# An antibody Fv against 3-oxoacyl-ACP reductase, one replacement at a time

The starting design is an antibody Fv that sits across several loops and helices of its target, 3-oxoacyl-ACP reductase from Actinomycetota. All structures and binding changes here are computed predictions, not observations.

Target sequence: MAEALGMPSAVMDVCDTGALPAAVEEAAIALDGIDGLVHAAGRVLPEPVGAYTEESWDAVLDVNLRAQALLTQLLLPHLEKAAADGGSPAVVGISSIEGLAANPFIPAYCASKAGLLGMTRSMAAQLGPLGIRVNAVCPGFIHTPMLQIALDVEEIRASFEQAAPMGRLGQPQEVAAAVAFLMSPKASFITGTQLVVDGGVTSRHA

Starting design: VH: QVQLVQSGAEVKKPGASVKVSCKAFGYNFLDHGLHWVRQAPGQGLEWVGWIYPEFGNIRYAQKFQGRVTMTRDTSISTAYMELSRLRSDDTAVYYCARDFPIYYIALDSWGQGTMVTVSS VL: DIQMTQSPSSVSASVGDRVTIACQASQYVRDYVNWYQQRPGKAPQLLIYKASNLRSGVPSRFSGSGSGTDFTLTINSLQPEDFATYYCQQVLLIPLTFGGGTKLEIK

This is the structural model for those sequences.
């Protein structure tokens, strides 16, 4: 994310929890402090009931849920400093419409994305008095590398496009706009909530 | 073009084992589950099990639990099904078939089939 | 295990006829049913997924319907190349069971 924006960045495996403290400190130096976190790393595995294992289940949860909890905790001193310096520190987690409504055959993914919403509410309640806001974005079907594998199956592509009242996939920049809003001071009274960016997929009566 | 190429026909005696291979072409092997389905001569289709290549996680129909092993070699995009303690009623054509990648289960590409004959 | 019962086991029909094949699940499967065509000596081919969705490239004379436990495959205006055996499959719970098949013979 930071590299795509032309900002300093560090490469790390969010599942390598031992490397996270050093990566956070490297980022703090490169950015001259940290006033925000956007957790956009995600993983989905096609693991229906009857097929998943402890290892494959954990592979999804570690990336989608645990990593954000650990990163938020490691960043806390930096977010506190940003608030004390008159900033508007914020955390945004990328959930999914799968955390609100679900497709079959991906229960670990859905659990991780729903769990992220619960975690967001609890963190917002604790960190609000410190001036730190915590929110989530719930994207629908967005044209990304992760989704492209499914989109290569024409029948699946058509299904996703028809699910949205807007009749198309969303684009990454449409999700990024929502994230940028929630990270900005314009969202100063917004914490503990989620913003759905799905072209109407979840708001329609079936 | 998606293609699944299976190993050749096998003749086995009761009590032996057979290992059938299925090599994938034209798509990313890690992105789709593979199923094994058999068909005894003149009979219908019977689901044997499936494997997801990325983690190698497997599930078998209860009927084959303890006798079937499904594996894969991701470096050569090949899946394997091994059936042990063969009996005459294991005589069948064995197919590998590719699943949709996520969100639904449907077998959208099939191998040519491998005839396994079990006779004394 | 969910049992899938197909009927009839065979049917004879003429070119141009409308043929309907039934499949019944032993318990509720919503719309998690696929249909396959198997021509003699060939591997099966996916025709319809999720009860009613026609696979890309399958002729429009094929259609599927049903939900719950009762499903149908319909062939309108039967063609000579439709001579084959047709199978339904439930994909809600493992084992992912197939119906017994319906052999379609052209008169």

Binder residues carry the prefix H: for the heavy chain or L: for the light chain, and target residues carry none. Numbering is sequential along each chain.

CDR-H2 lies against the target stretch from Arg43 to Ala59, offering aromatic rings, hydrogen bonds to the backbone and a salt bridge from H:Glu54 to Arg43. CDR-H3 covers a largely nonpolar surface that includes Phe105, Ala150, Val153, Ile156 and Phe160, while CDR-H1 touches Ile149. The light chain meets Gly50, Pro104, Phe105 and Glu155. This design is the first running best.

## Trial 1: H:F55G

Q: Does H:F55G confer improved recognition of the target?

A: No, predicted recognition worsens. H:Phe55 in CDR-H2 rests against target Arg43, Leu45, Glu55 and Ala59. The glycine variant cannot be placed reliably, but with no side chain it presumably leaves that surface uncovered. The phenylalanine stays.

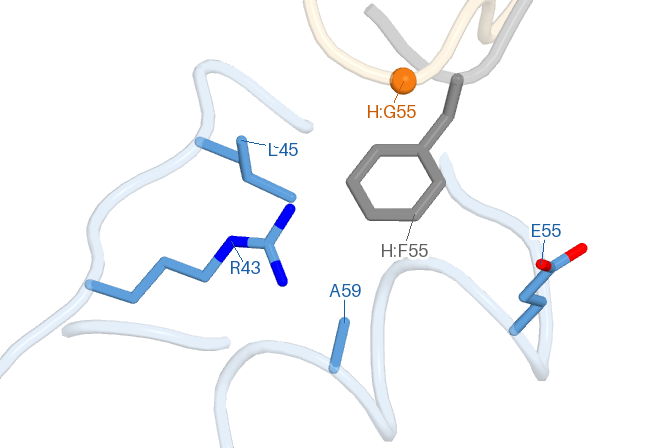
H:F55G beside target Arg43, Leu45, Glu55 and Ala59, with the old side chain in gray, the replacement in orange and the target residues in blue. Throughout, dashed lines are the polar contacts of just the one model drawn; some don't hold up in repeat predictions, and the text doesn't count them.

## Trial 2: H:N57D

Q: Should H:N57D go into the affinity-maturation round?

A: No; it is predicted to undermine binding. H:Asn57 in CDR-H2 hydrogen-bonds to the backbone of target Ala51. Where the aspartate settles is uncertain. It has nearly the same shape but is charged and lacks the amide's donor group, so it may be a poor partner for a backbone carbonyl.

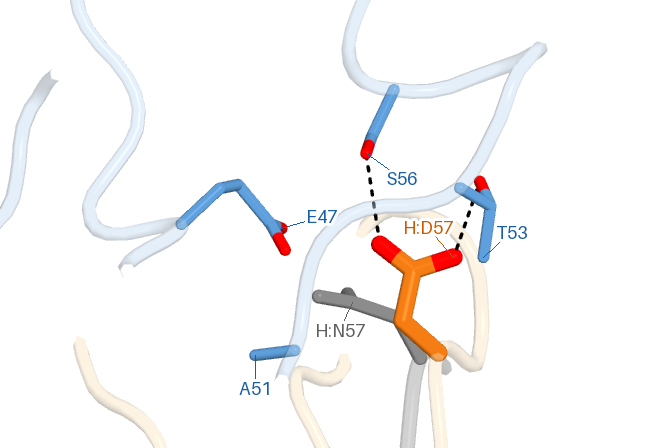
H:N57D with target Glu47, Ala51, Thr53 and Ser56.

## Trial 3: L:Y32D

Q: Rank L:Y32D against the running best: which is expected to bind more strongly?

A: The running best is predicted to be stronger, and it stays. L:Tyr32 in CDR-L1 lies against target Pro104 and Phe105, both natural partners for an aromatic ring. The variant has no dependable structure, but a short, charged side chain probably covers them poorly.

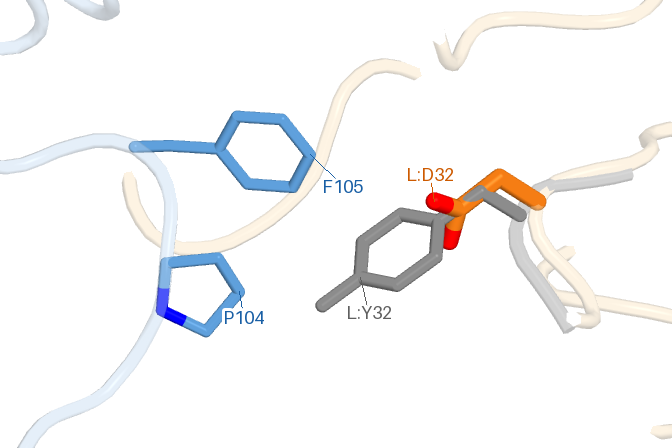
L:Y32D with target Pro104 and Phe105.

## Trial 4: H:I102K

Q: How does H:I102K rate as a modification to binding?

A: Most likely harmful, by the prediction, so it is dropped. H:Ile102 in CDR-H3 touches target Pro46 and Ala150. The lysine's position is unresolved, though bringing a charge into these nonpolar surroundings would plausibly cost hydration with little in return.

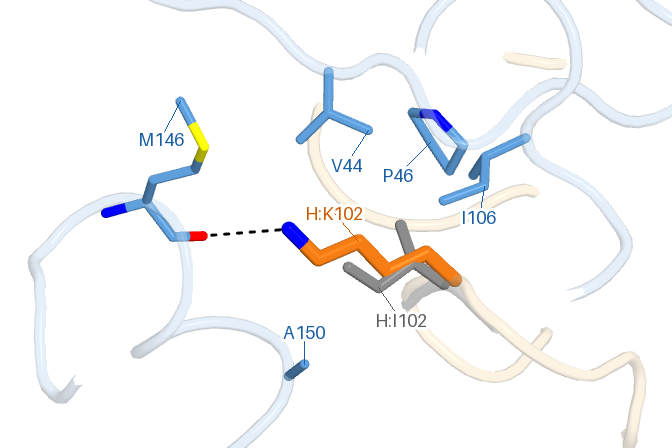
H:I102K among target Val44, Pro46, Ile106, Met146 and Ala150.

## Trial 5: H:I105S

Q: Does H:I105S improve recognition of the target?

A: No; computed recognition is essentially unaffected, and the running best stands. H:Ile105 in CDR-H3 contacts target Phe105, while the serine's contacts cannot be assigned. Since a small polar residue does about as well, the isoleucine probably contributes little.

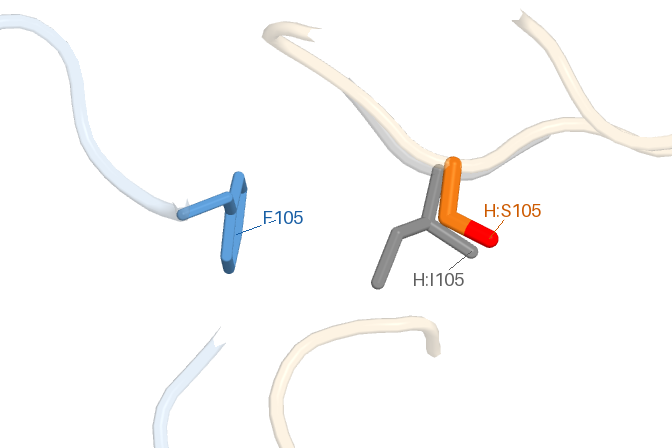
H:I105S beside target Phe105.

## Trial 6: L:Y32R

Q: Does L:Y32R belong in the affinity-maturation round?

A: No; it weakens modelled binding. This replacement again removes the ring that meets target Pro104 and Phe105, and no clear arrangement emerges for the arginine. With both charges faring worse, the likely problem is lost aromatic packing, whatever the sign of the charge.

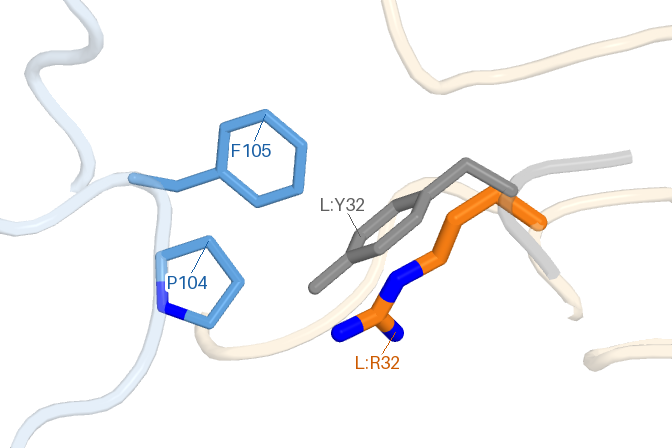
L:Y32R with target Pro104 and Phe105.

## Trial 7: H:I105F

Q: Which is expected to bind more strongly, H:I105F or the running best?

A: The variant appears stronger in the prediction and becomes the running best. Where H:Ile105 touches target Phe105, the new H:Phe105 reaches target Pro48. Elsewhere, H:Trp50 gains contact with Pro46, while H:Ile102 loses Pro46 and Ala150. A larger ring meeting a proline may explain the gain, although the surrounding shifts could also matter.

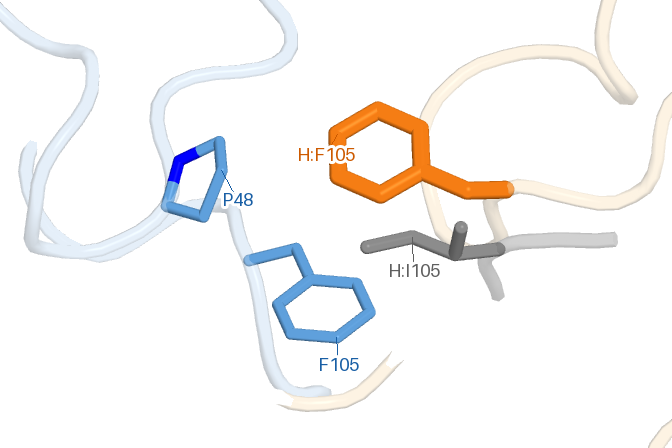
H:I105F with target Pro48 and Phe105.

## Trial 8: H:P101V

Q: How would you rate the effect of H:P101V on binding?

A: Very harmful, most likely: predicted binding falls sharply, and the proline stays. H:Pro101 in CDR-H3 fits against target Ile149, Ala150 and Val153. The valine cannot be located with confidence. Because it too is nonpolar, the loss may reflect proline's particular shape or its restraint on the loop backbone.

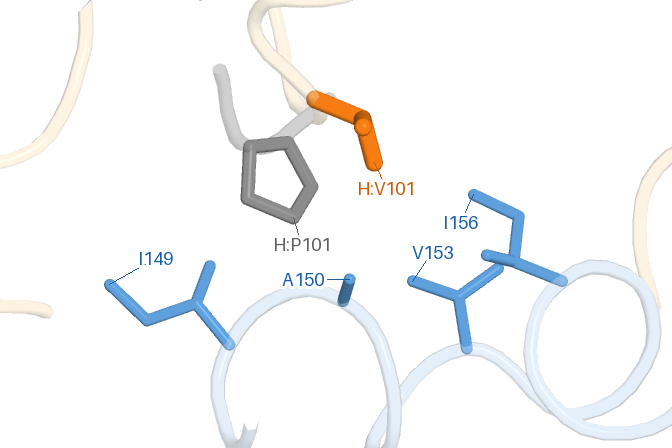
H:P101V with target Ile149, Ala150, Val153 and Ile156.

## Trial 9: H:F55Y

Q: Does H:F55Y confer better recognition of the target?

A: No; predicted recognition is about the same, so H:Phe55 remains. Its ring now meets target Leu45, Glu55, Ser56 and Ala59. Tyrosine keeps these contacts and adds a hydrogen bond to the Glu55 backbone, while L:Arg55 gains a salt bridge to Glu155. The new polar bonds may only repay the cost of displacing water.

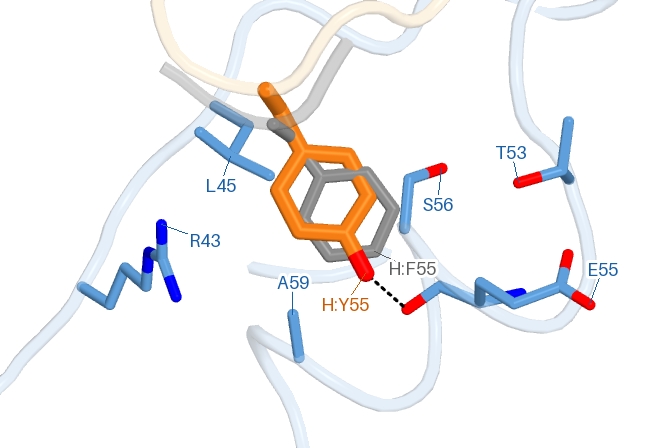
H:F55Y among target Arg43, Leu45, Thr53, Glu55, Ser56 and Ala59.

## Trial 10: H:Y103E

Q: Should H:Y103E go forward into affinity maturation?

A: No; it is predicted to undermine binding severely. H:Tyr103 in CDR-H3 sits against target Asn103, Ile106 and Phe160. The variant's geometry is uncertain, but a carboxylate would probably be costly to bury in this mostly hydrophobic patch.

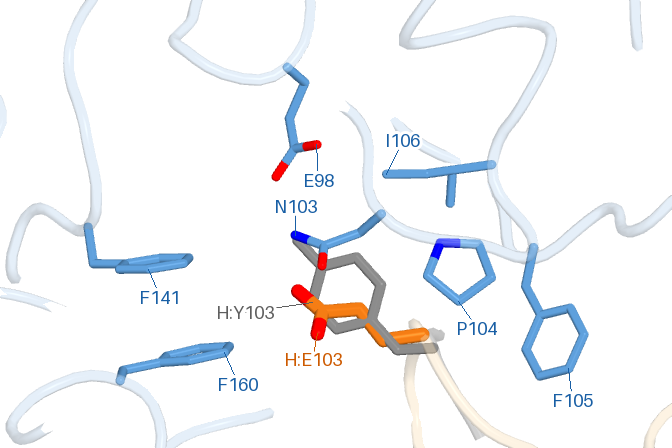
H:Y103E with target residues including Glu98, Asn103, Ile106 and Phe160.

## Trial 11: L:I94W

Q: Rank L:I94W against the running best: which has the stronger predicted binding?

A: The variant is computed to be stronger and becomes the running best, with H:I105F retained. L:Ile94 in CDR-L3 only grazes target Ala51. Tryptophan lies against Pro48 and Ala51 and hydrogen-bonds to the Val49 backbone. H:Asn57 also regains its bond to the Ala51 backbone, though H:Arg59 loses contact with Ala51 and H:Tyr103 with Asn103. The broad indole seems to fill space that isoleucine leaves open.

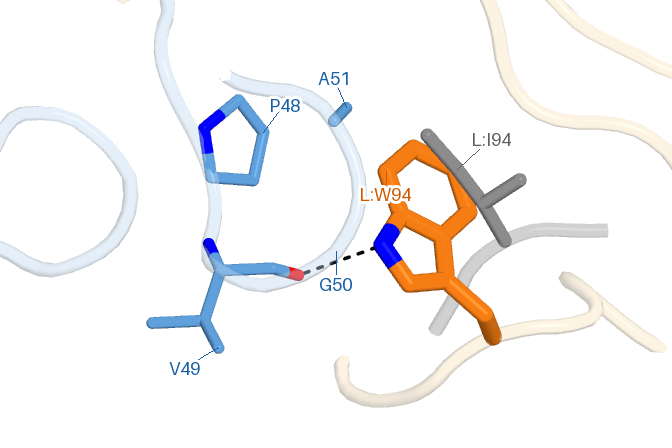
L:I94W beside target Pro48, Val49, Gly50 and Ala51.

## Trial 12: H:R59T

Q: How does H:R59T rate as a change to binding?

A: Most likely neutral, as modelled, and it is not adopted. H:Arg59 in CDR-H2 contacts target Gly50 and hydrogen-bonds to its backbone, whereas threonine just brushes Gly50 and Ala51. The bonds from H:Asn57 to Ala51 and L:Trp94 to Val49 disappear, as does the H:Trp50 contact with Ala51, while H:Tyr103 recovers Asn103. The contacts do not explain why these losses cost so little.

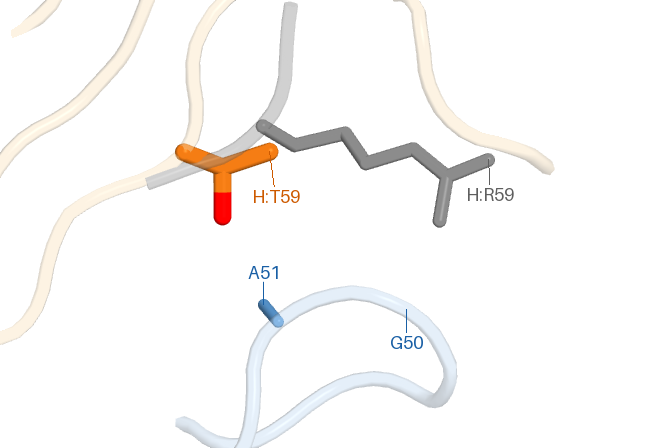
H:R59T with target Gly50 and Ala51.

## Trial 13: H:D31Y

Q: Is recognition of the target improved by H:D31Y?

A: Yes, predicted recognition improves, and the replacement joins the running best. H:Asp31 in CDR-H1 touches target Ile149, and so does the tyrosine. With the partner unchanged, the likely reason is chemical: an aromatic ring suits a nonpolar side chain better than a carboxylate does.

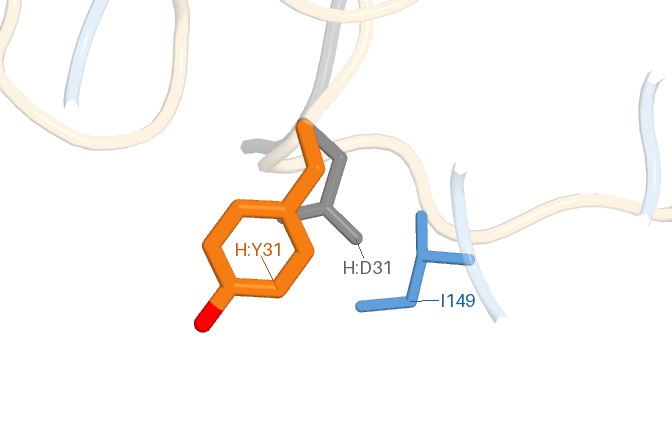
H:D31Y beside target Ile149.

## Trial 14: L:Y49H

Q: Should L:Y49H enter the affinity-maturation round?

A: It is optional; predicted binding seems unaffected, and the running best is unchanged. The framework residue L:Tyr49 leans on target Glu155. Histidine does likewise, though H:Phe100 loses its own contact with Glu155. A smaller ring apparently suffices here.

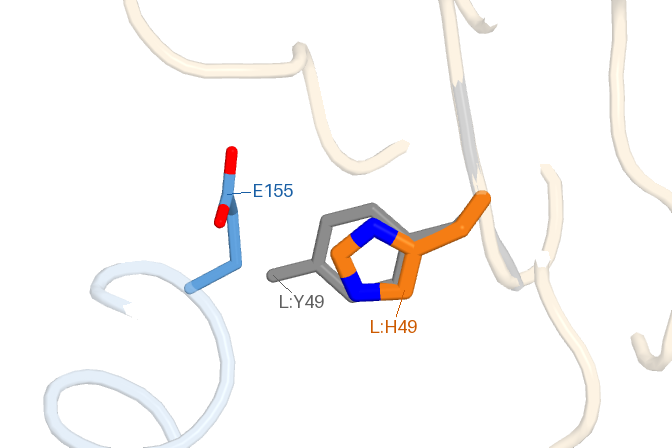
L:Y49H beside target Glu155.

## Trial 15: H:Y31F

Q: Between H:Y31F and the running best, which is expected to bind more strongly?

A: Neither; they look equivalent in the prediction, so H:Tyr31 stays. Both rings rest on target Ile149, which suggests that the ring provides the benefit and the hydroxyl adds little.

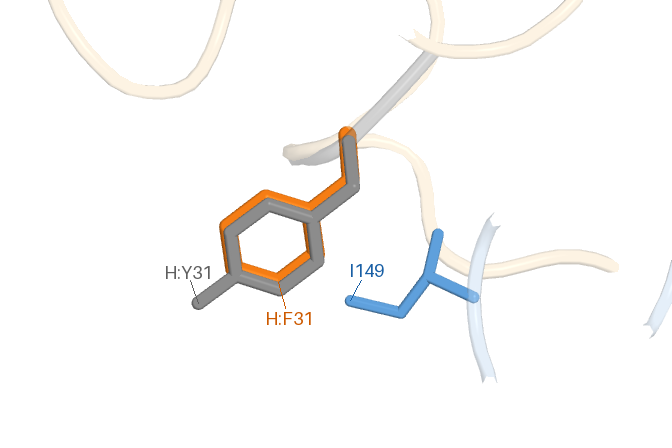
H:Y31F beside target Ile149.

## Trial 16: H:P101V

Q: How does H:P101V rate when made on the present running best?

A: Most likely harmful again, though the predicted loss is smaller than before. H:Pro101 now contacts target Ala150, Val153 and Ile156, and valine keeps Ala150 and Ile156 but misses Val153. H:Phe100 also loses Glu155, while H:Ile102 gains Pro46. The proline is kept; it plausibly shapes the loop to fit this surface.

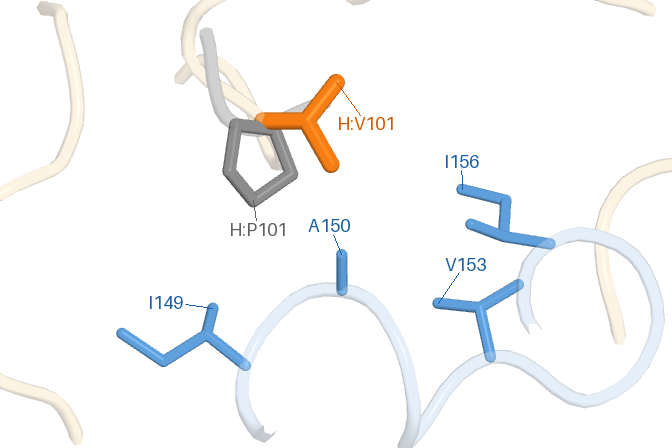
H:P101V among target Ile149, Ala150, Val153 and Ile156.

## Trial 17: H:Y103V

Q: Does H:Y103V confer improved recognition of the target?

A: No; modelled recognition is about the same, and the tyrosine stays. H:Tyr103 now touches only target Phe160, and valine meets Ile156 instead. One nonpolar contact seems able to stand in for another. Glutamate's earlier penalty may therefore come from its charge, although that trial uses a different running best.

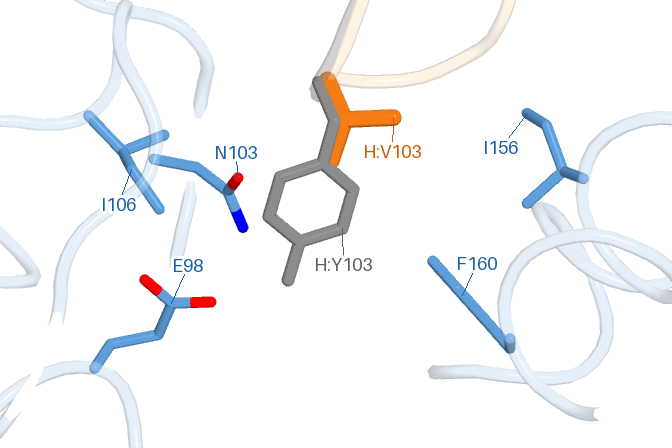
H:Y103V with target Glu98, Asn103, Ile106, Ile156 and Phe160.

## The resulting design

The overall best is H:D31Y + H:I105F + L:I94W. It is predicted to bind far better than the starting design, with moderate confidence in the modelled interface.

Final design: VH: QVQLVQSGAEVKKPGASVKVSCKAFGYNFLYHGLHWVRQAPGQGLEWVGWIYPEFGNIRYAQKFQGRVTMTRDTSISTAYMELSRLRSDDTAVYYCARDFPIYYFALDSWGQGTMVTVSS VL: DIQMTQSPSSVSASVGDRVTIACQASQYVRDYVNWYQQRPGKAPQLLIYKASNLRSGVPSRFSGSGSGTDFTLTINSLQPEDFATYYCQQVLLWPLTFGGGTKLEIK

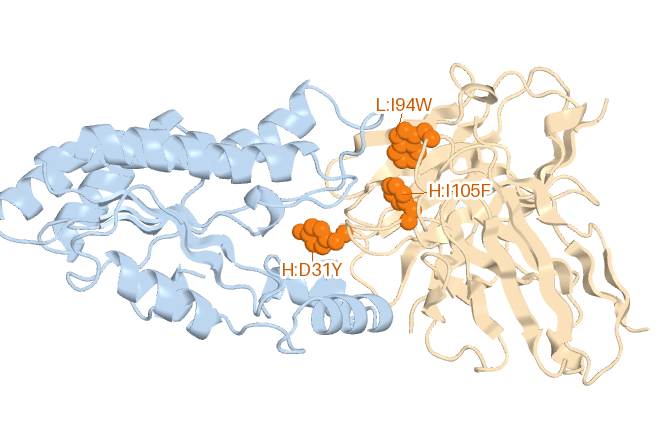
The whole final complex, with the target in pale blue, the binder in pale orange and the side chains of H:D31Y + H:I105F + L:I94W as orange spheres.

## What this target wants from a binder

The predictions favor aromatic side chains on the target's nonpolar patches. H:Phe105 and L:Trp94 both meet target Pro48, and in the final design H:Phe105 also touches target Phe105. Tyrosine or phenylalanine serves at H:31 against Ile149 and at H:55 against Leu45 and the nearby helix, while L:Tyr32 covers Pro104 and Phe105.

In CDR-H3, they favor proline at H:101, isoleucine over lysine at H:102, and an uncharged side chain capable of nonpolar packing at H:103. Among the polar contacts, the amide of H:Asn57 is worth keeping for its bonds to the target backbone, whereas H:59 tolerates threonine and L:49 tolerates histidine. The salt bridge from H:Glu54 to Arg43 is present in the final design, but its worth is untested.

The predictions argue against putting charge at L:32, H:57, H:102 or H:103, removing the ring at H:55, or exchanging H:Pro101 for valine. They reward well-fitted nonpolar surface more consistently than an extra hydrogen bond.